The target was an anti-anti-sigma regulatory factor from Sphingomonas.

Target sequence: MTAEDLRTRLVFAADFEGATEIDASGVESVGQAVLQLLVAANREARQSGQPFSIHNPSPAFVHRVVASRLADEIGLEIEKDDLQ

Starting minibinder sequence: SEEELIEEIEEILDSLFELIQGLKNPEDDAAPIKVKKRGKGRKGLSPEELKKKQKKLVKIAVEVMIEIIAKLVEELKEKLKKLKGEEAEEEEDS

In silico complex, binder last:
């Protein structure tokens, strides 16, 4: 799935009532454009009072997020012992 | 130490380059990321509404990245000052 496809899906999900849930369990590599869209979706959800969560982040996903200094902004609750 | 400070500066520069590249280049590896919503699709957006919301999302991404970049630049400036300050203090405290 490209960053453009993800943007469309995030807009579609955000327009509906309810939580947006992201499944990142199969991620072996992820680019900055994708991460930056997830950050934007998290910011918009918080501004709108809607839940946003990333589930089952793979080690590769977590590593890229932390290396890019995006963990707080993407809404990822990262603790070393809390990766499930 | 000076070596640790230099390494930290290099990491900040690497992070800055990555963040900027994401803003410039929408070309990413295909990522098997799934987006789920709690309810089924309830309402269709008109094409105009969808396009407007997509533009808003991209604008928010740019705004947040600029905030992060500004913080990293400030951190970089502080580390550079610290590196030079360590040199100046060695001269004064000897």
């Amino acid at each position: 799935m490209t960053a453009e496809d993800l943007r469309t899906r995030l807009v579609f999900a955000a327009d509906f009532e309810g939580a947006t849930e992201i499944d990142a369990s199969g991620v072996e590599s992820v680019g900055q454009a994708v991460l930056q869209l997830l950050v934007a979706a998290n910011r918009e959800a918080r501004q709108s009072g809607q839940p946003f969560s990333i589930h089952n982040p793979s080690p590769a996903f977590v590593h890229r997020v932390v290396a890019s200094r995006l963990a707080d902004e993407i809404g990822l609750e990262i603790e070393k012992d809390d990766l499930q | 130490s000076e070596e640790e400070l230099i390494e930290e500066i290099e990491e900040i520069l690497d992070s800055l380059f990555e963040l900027i590249q994401g803003l410039k280049n929408p070309e990413d590896d295909a990522a098997p990321i799934k987006v789920k919503k709690r309810g089924k699709g309830r309402k269709g957006l008109s094409p105009e509404e969808l396009k407007k919301k997509q533009k808003k999302l991209v604008k928010i991404a740019v705004e947040v990245m600029i905030e992060i970049i500004a913080k990293l630049v400030e951190e970089l400036k502080e580390k550079l000052k610290k590196l030079k300050g360590e040199e100046a203090e060695e001269e004064e405290d000897s």

All structures and binding outcomes described here were predicted by computation, not measured in an assay.

The first design made the binder changes A31->F + K36->Q + K43->F + L50->V. A31 and K36 had formed backbone hydrogen bonds with target M1 and E21, while K43 lay near target F16 and L50 against target V11. Predicted target engagement was comparable to that of the starting design, which was retained. F31 lost its bond, whereas binder Q36 kept its own, plausibly because backbone pairing there depended little on the side chain.

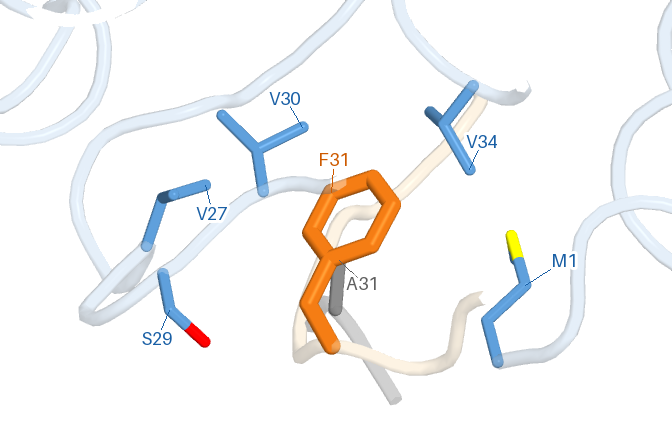
A31->F beside target M1, V27, S29 and V30, with the old side chain gray, the new one orange and target residues blue. These views use one predicted model apiece and draw its polar contacts as dashes; the text follows the consensus of the predictions, so the two can differ.

Next came L19->I + K43->A + V64->Y + L72->V. L19 had touched target L70, V64 target V39, R43 and E73, and L72 target R69. Given these changes, binding was expected to be greatly diminished. Y64 reached target Q47, but A43 and V72 made no lasting contact, and binder K56, L57 and I60 each lost an interaction. The tyrosine may have displaced the binder's second helix.

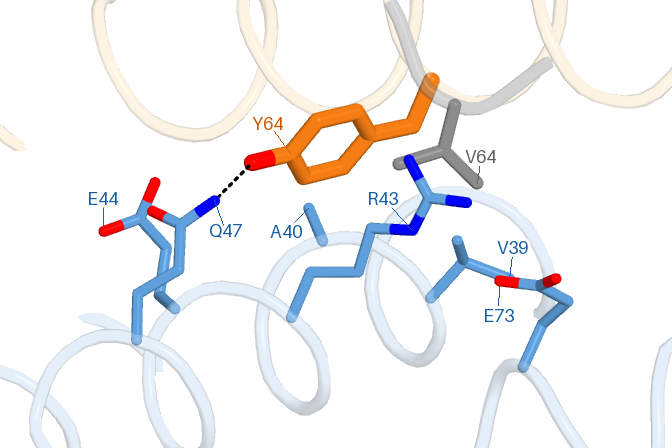
V64->Y among target V39, A40, R43 and Q47.

In K43->L + V64->A, the loop lysine had only grazed target F12, D15 and F16, and the valine had met target V39, R43 and E73. For binding, the pair was predicted to be beneficial, and it became the best design so far. L43 lay against target D15 and E17 and paired its backbone with that of D15, while A64 still touched target R43. Better loop seating, less bulk on the helix, or both could have helped.

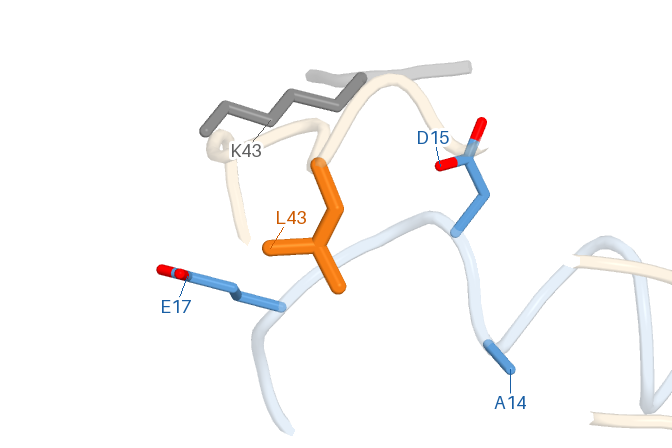
K43->L near target A14, D15 and E17, with the old binder superimposed on the new pose.

Building on that pair, L50->P + I68->E replaced side chains resting on target V11 and F12, and on target E73, respectively. Predicted engagement fell below that of the best design so far. P50 scarcely reached target V11, and E68 put a negative charge beside target E73. Lost packing and charge repulsion were both likely costs.

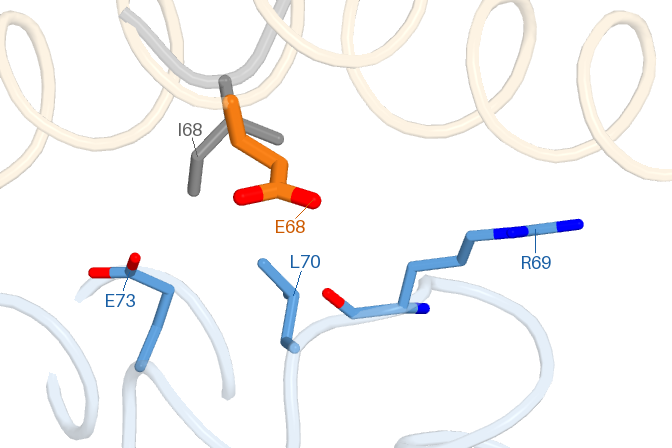
I68->E beside target R69, L70 and E73.

L45->M + E75->Y altered a contact with target D15 and a salt bridge to target R69. With these changes, expected binding was essentially unaltered, and neither was kept. M45 spread across target V11, F12 and D15, while Y75 only brushed target R69. Added packing may have offset the lost bridge.

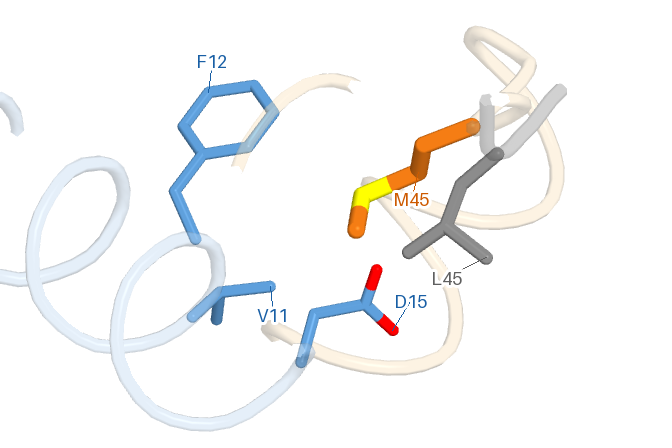
L45->M near target V11, F12 and D15, with the old binder superimposed on the new pose.

Before I33->F + K37->L + I60->H + M65->W, I33 had touched target V27, and K37 had hydrogen-bonded to target F16, G18 and T20. I60 and M65 had lain along the target helix spanning Q36 to E44. For binding, the set was predicted to be detrimental. F33 and W65 found additional partners, but L37 could not supply the lysine's hydrogen bonds and H60 sat loosely. Those losses perhaps outweighed the aromatic packing.

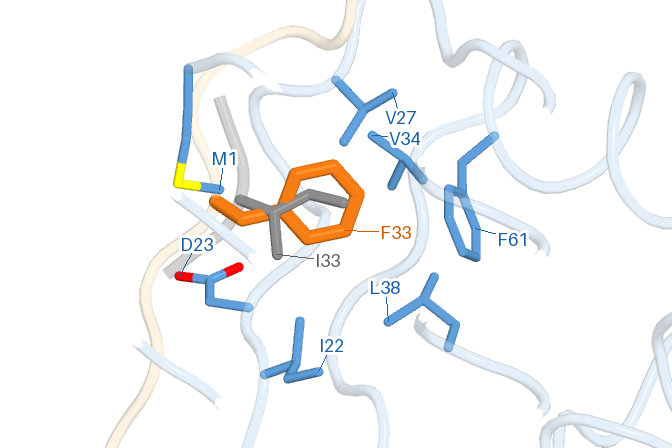
I33->F among target M1, I22, V27, V34 and F61.

The design L19->Q + A31->Y + R42->I + L50->W altered residues that had touched target L70, M1, D15 and V11, respectively. Computed engagement was sharply reduced. W50 preserved the leucine's contacts, but Q19 traded target L70 for a hydrogen bond to target S68. Y31 lost the backbone bond to target M1, and I42 the salt bridge to target D15. Several anchors probably weakened together.

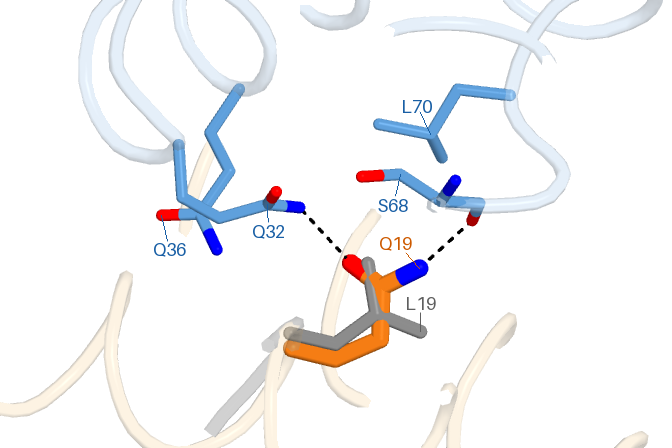
L19->Q among target Q32, Q36, S68 and L70.

In L43->F + K53->V, the leucine had lain on target D15 and E17, and the lysine had skimmed target V11, A14 and E44. Given this pair, binding was expected to stay about the same, and the best design so far stood. V53 settled against target V11 and A14. F43 added target F16 and retained the backbone bond to target D15, suggesting that either hydrophobic residue could seat the loop.

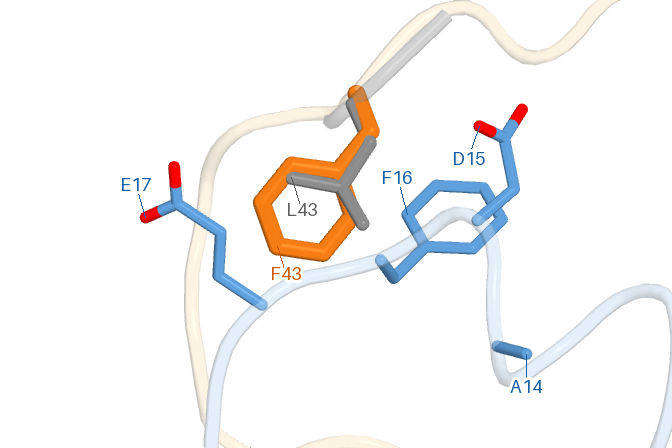
L43->F beside target A14, D15, F16 and E17.

D29->E + G41->A + L43->F + Q54->R followed. D29 had touched target G31, G41 and L43 had paired with the target backbone at E17 and D15, and Q54 had met target R7 and V11. The combination was predicted to harm binding. R54 kept those partners, but E29 and F43 disengaged, and binder A41 lost the backbone bond. Since F43 had been tolerated before, the other loop changes were likelier causes.

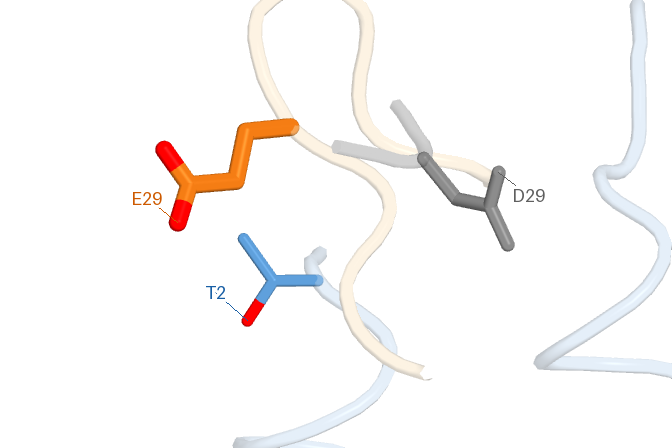
D29->E near target T2, with the old binder superimposed on the new pose.

In E8->Q + E11->M + L43->E + E67->K, the first two positions had made little or no contact, L43 had rested on target D15 and E17, and E67 had formed a salt bridge with target R43. Predicted engagement was reduced. E43 lost contact with the acidic patch, and K67 faced the target's positive R43. Like charges probably counted against both.

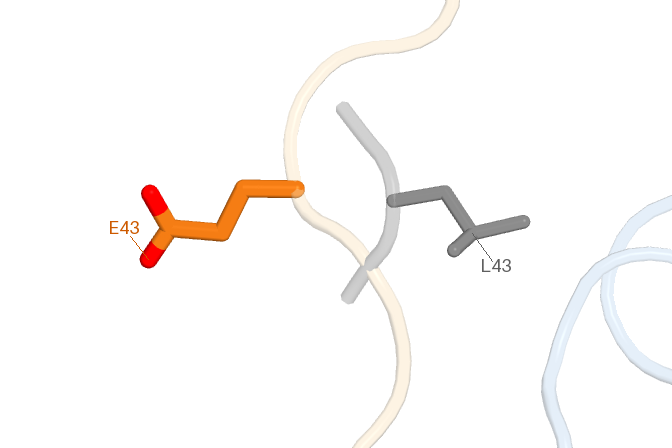
L43->E, with the old binder superimposed on the new pose and no target residue near enough to draw.

D29->W + L43->R + I60->Y + E67->W replaced partners of target G31, D15, A40 and R43, respectively. Given this set, much weaker binding was expected. Binder R43 formed a salt bridge with target E17, and W29 and Y60 gained hydrogen bonds. However, the bridge to target R43 vanished, as did L19's contacts with target Q36 and L70. The added bulk may have shifted the binder.

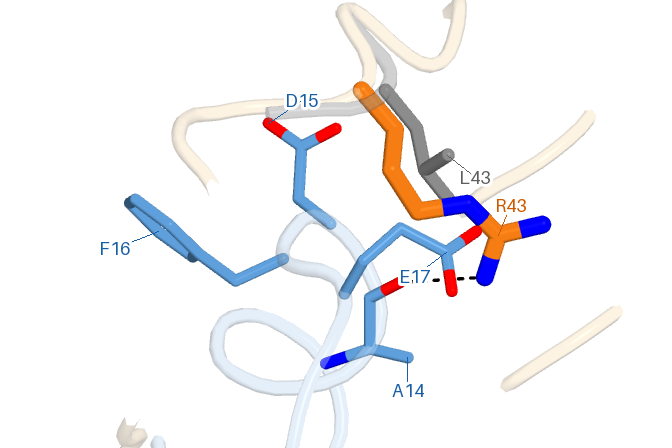
L43->R beside target A14, D15, F16 and E17.

Before K56->R + E67->K, K56 had hardly reached target E44 and Q47, while E67 had paired with target R43. For binding, the changes were predicted to be detrimental. R56 gained a salt bridge to target E44 and a hydrogen bond to target Q47, but K67 again confronted target R43. The charge reversal apparently cost more than these bonds returned.

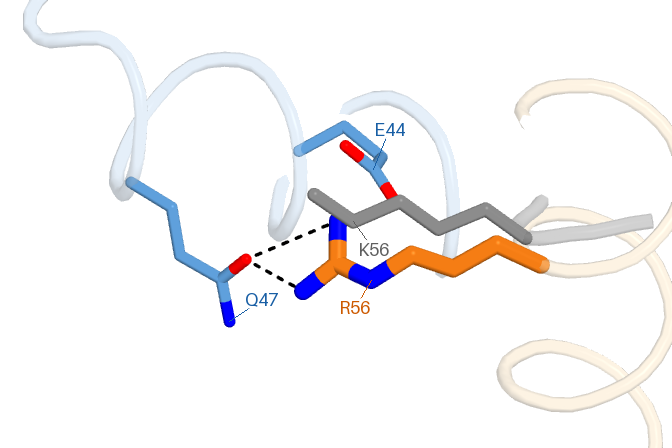
K56->R beside target E44 and Q47.

Next was P32->A + K36->V + V58->Q + E75->Y. P32 had touched target G26 and V27, K36 the backbone of target E21, V58 the edge of target R7, and E75 target R69. Predicted engagement improved, making this the best design so far. Q58 hydrogen-bonded to target R7, and V36 added packing on target E21, while A32 and Y75 made less contact than their predecessors. The new bond and valine's preference for extended backbones may have helped, although neither was tested alone.

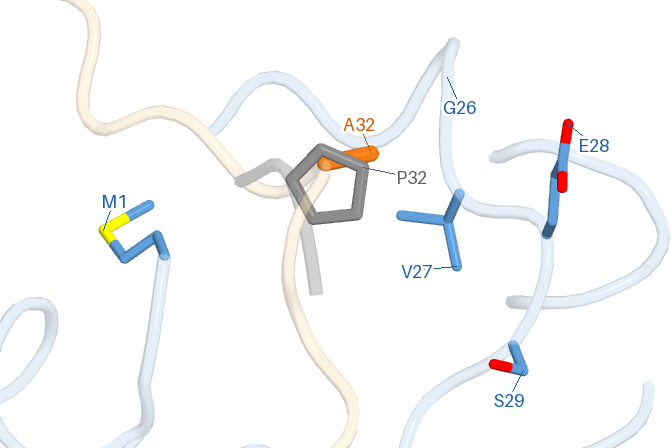
P32->A near target M1, G26 and V27.

On that background came L19->N + A31->G + V36->L + L45->M. L19 had nestled against target S68 and L70, A31 had grazed target M1, and V36 and L45 had touched target E21 and D15. With these changes, binding was expected to diminish. L36 and M45 broadened their contacts, but N19 exchanged packing for hydrogen bonds, and binder P26 and E27 lost contacts with target A33. As with glutamine, an amide seemed a poor substitute for L19.

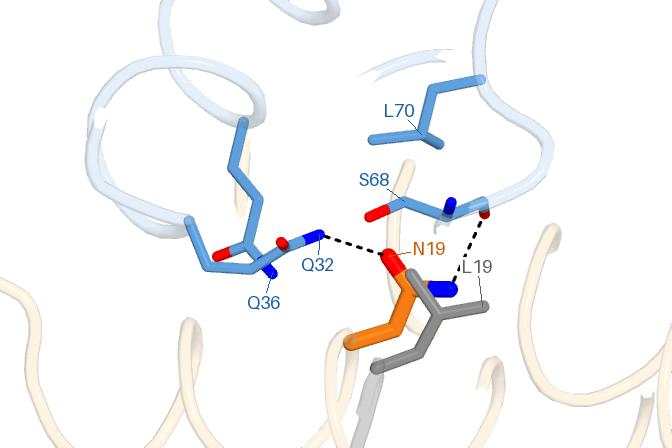
L19->N among target Q32, Q36, S68 and L70.

In E27->V + R38->L + L57->A + I60->M, E27 had formed a salt bridge with target R64, and R38 had lacked a stable partner. L57 had sat among target R7, L10, L37 and A40, and I60 on target A40 and E44. The set was predicted to be highly detrimental to binding. L38 found target R9, but V27 lost the bridge, M60 left target A40, and A57 made only glancing contact. Alanine probably left the leucine's site underfilled.

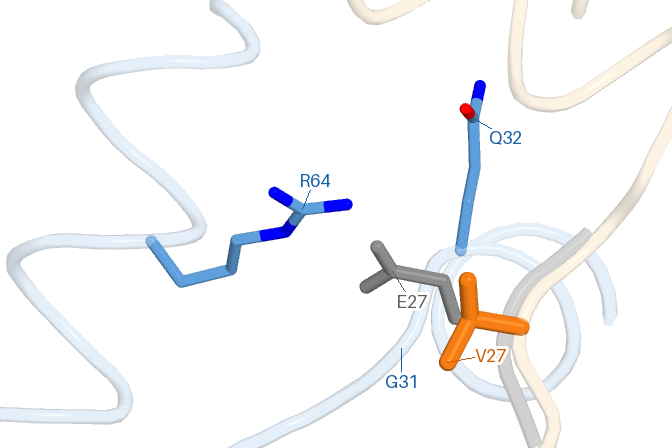
E27->V near target G31, Q32 and R64.

L19->Y + G39->V + R42->W + L57->F changed the leucines resting on target L70 and on target L10 and A40, plus two loop residues with little or no contact. Predicted engagement was greatly reduced. No reliable bound arrangement emerged, so contacts could not explain the result, although the rings may have been too large for the leucine sites.

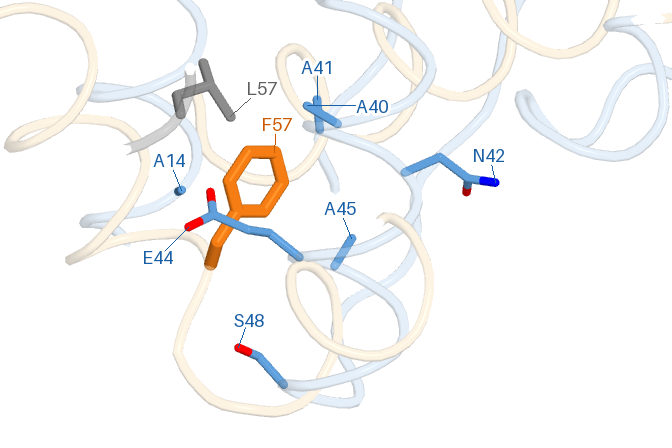
L57->F near target A14, A40, A41 and E44, with the variant superimposed on the earlier design's pose.

Before E18->D + K37->D + L45->M + Q54->A, E18 had formed a salt bridge with target R64, and K37 by now only skimmed target A13 and A19. L45 had touched target D15, and Q54 target R7 and T8. Given these changes, improved binding was expected, and all were carried forward. D18 kept the bridge, A54 still met target R7, and M45 covered target V11, F12, D15 and F16, although D37 lay near the like-charged target E17. Methionine's packing may have contributed, but it had also appeared in designs that brought no gain.

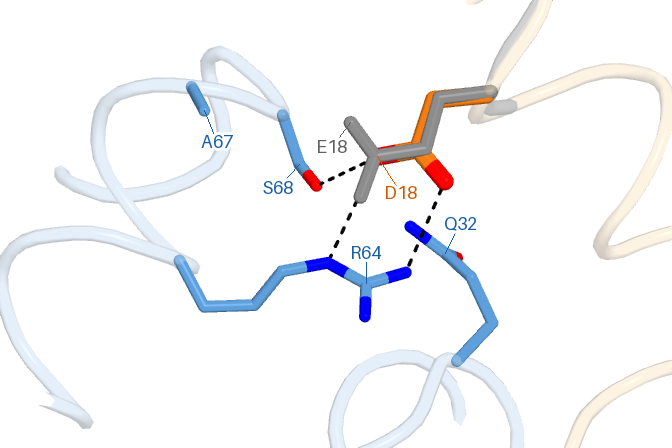
E18->D among target Q32, R64, A67 and S68.

R38->A + I60->T replaced an arginine now bridged to target E21 and an isoleucine on target A40 and E44. For binding, the pair was predicted to be neutral, and it was not adopted. A38 touched target R9, while T60 kept the isoleucine's partners and hydrogen-bonded to target E44. Threonine's similar branching probably preserved the fit.

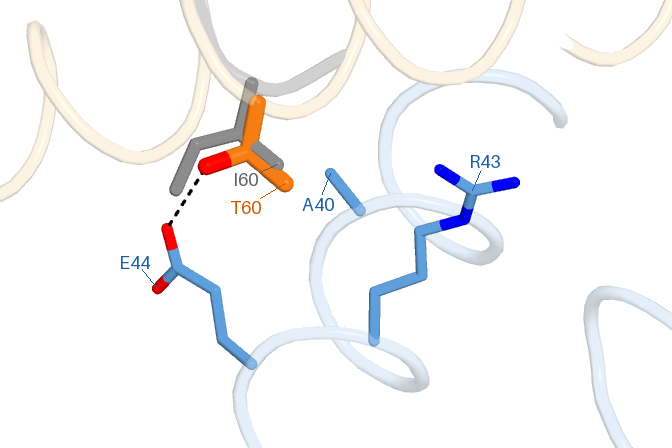
I60->T beside target A40, R43 and E44.

The best design overall combined E18->D + P32->A + K36->V + K37->D + K43->L + L45->M + Q54->A + V58->Q + V64->A + E75->Y. It had a confidently modelled interface and was predicted to bind far better than the starting design.

Final sequence: SEEELIEEIEEILDSLFDLIQGLKNPEDDAAAIKVVDRGKGRLGMSPEELKKKAKKLQKIAVEAMIEIIAKLVEYLKEKLKKLKGEEAEEEEDS

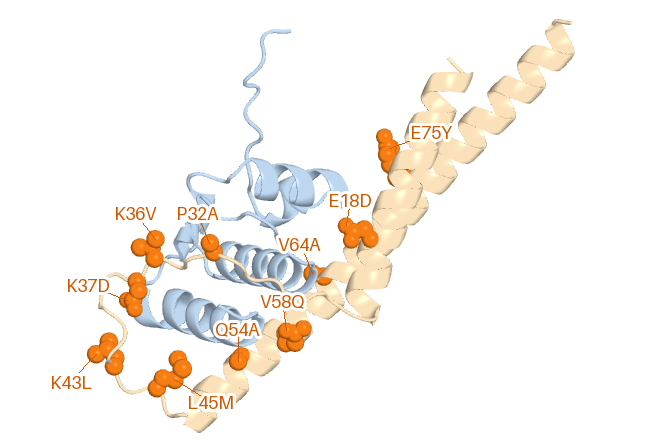
The final complex, with the target pale blue, the binder pale orange and side chains that differ from the start as orange spheres.

The predictions favored a binder whose loop paired its backbone, at positions 31, 34 and 36, with target M1, D23 and E21, and whose helices supplied aliphatic side chains: L19 on target L70, L57 on target L10 and A40, M65 on target Q36 and V39, and I68 on target L70 and E73. They also favored isoleucine or threonine at binder position 60, a small residue at 64, hydrophobic residues at 43 and 45, a hydrogen-bond partner for target R7 at 58, and acids at 18 and 67 facing target R64 and R43. Designs fared worse when they replaced L19 or L57, put large rings at 60 or 64, or set like charges against target R43 or E73. Because changes always came in groups, each of these preferences remained an inference.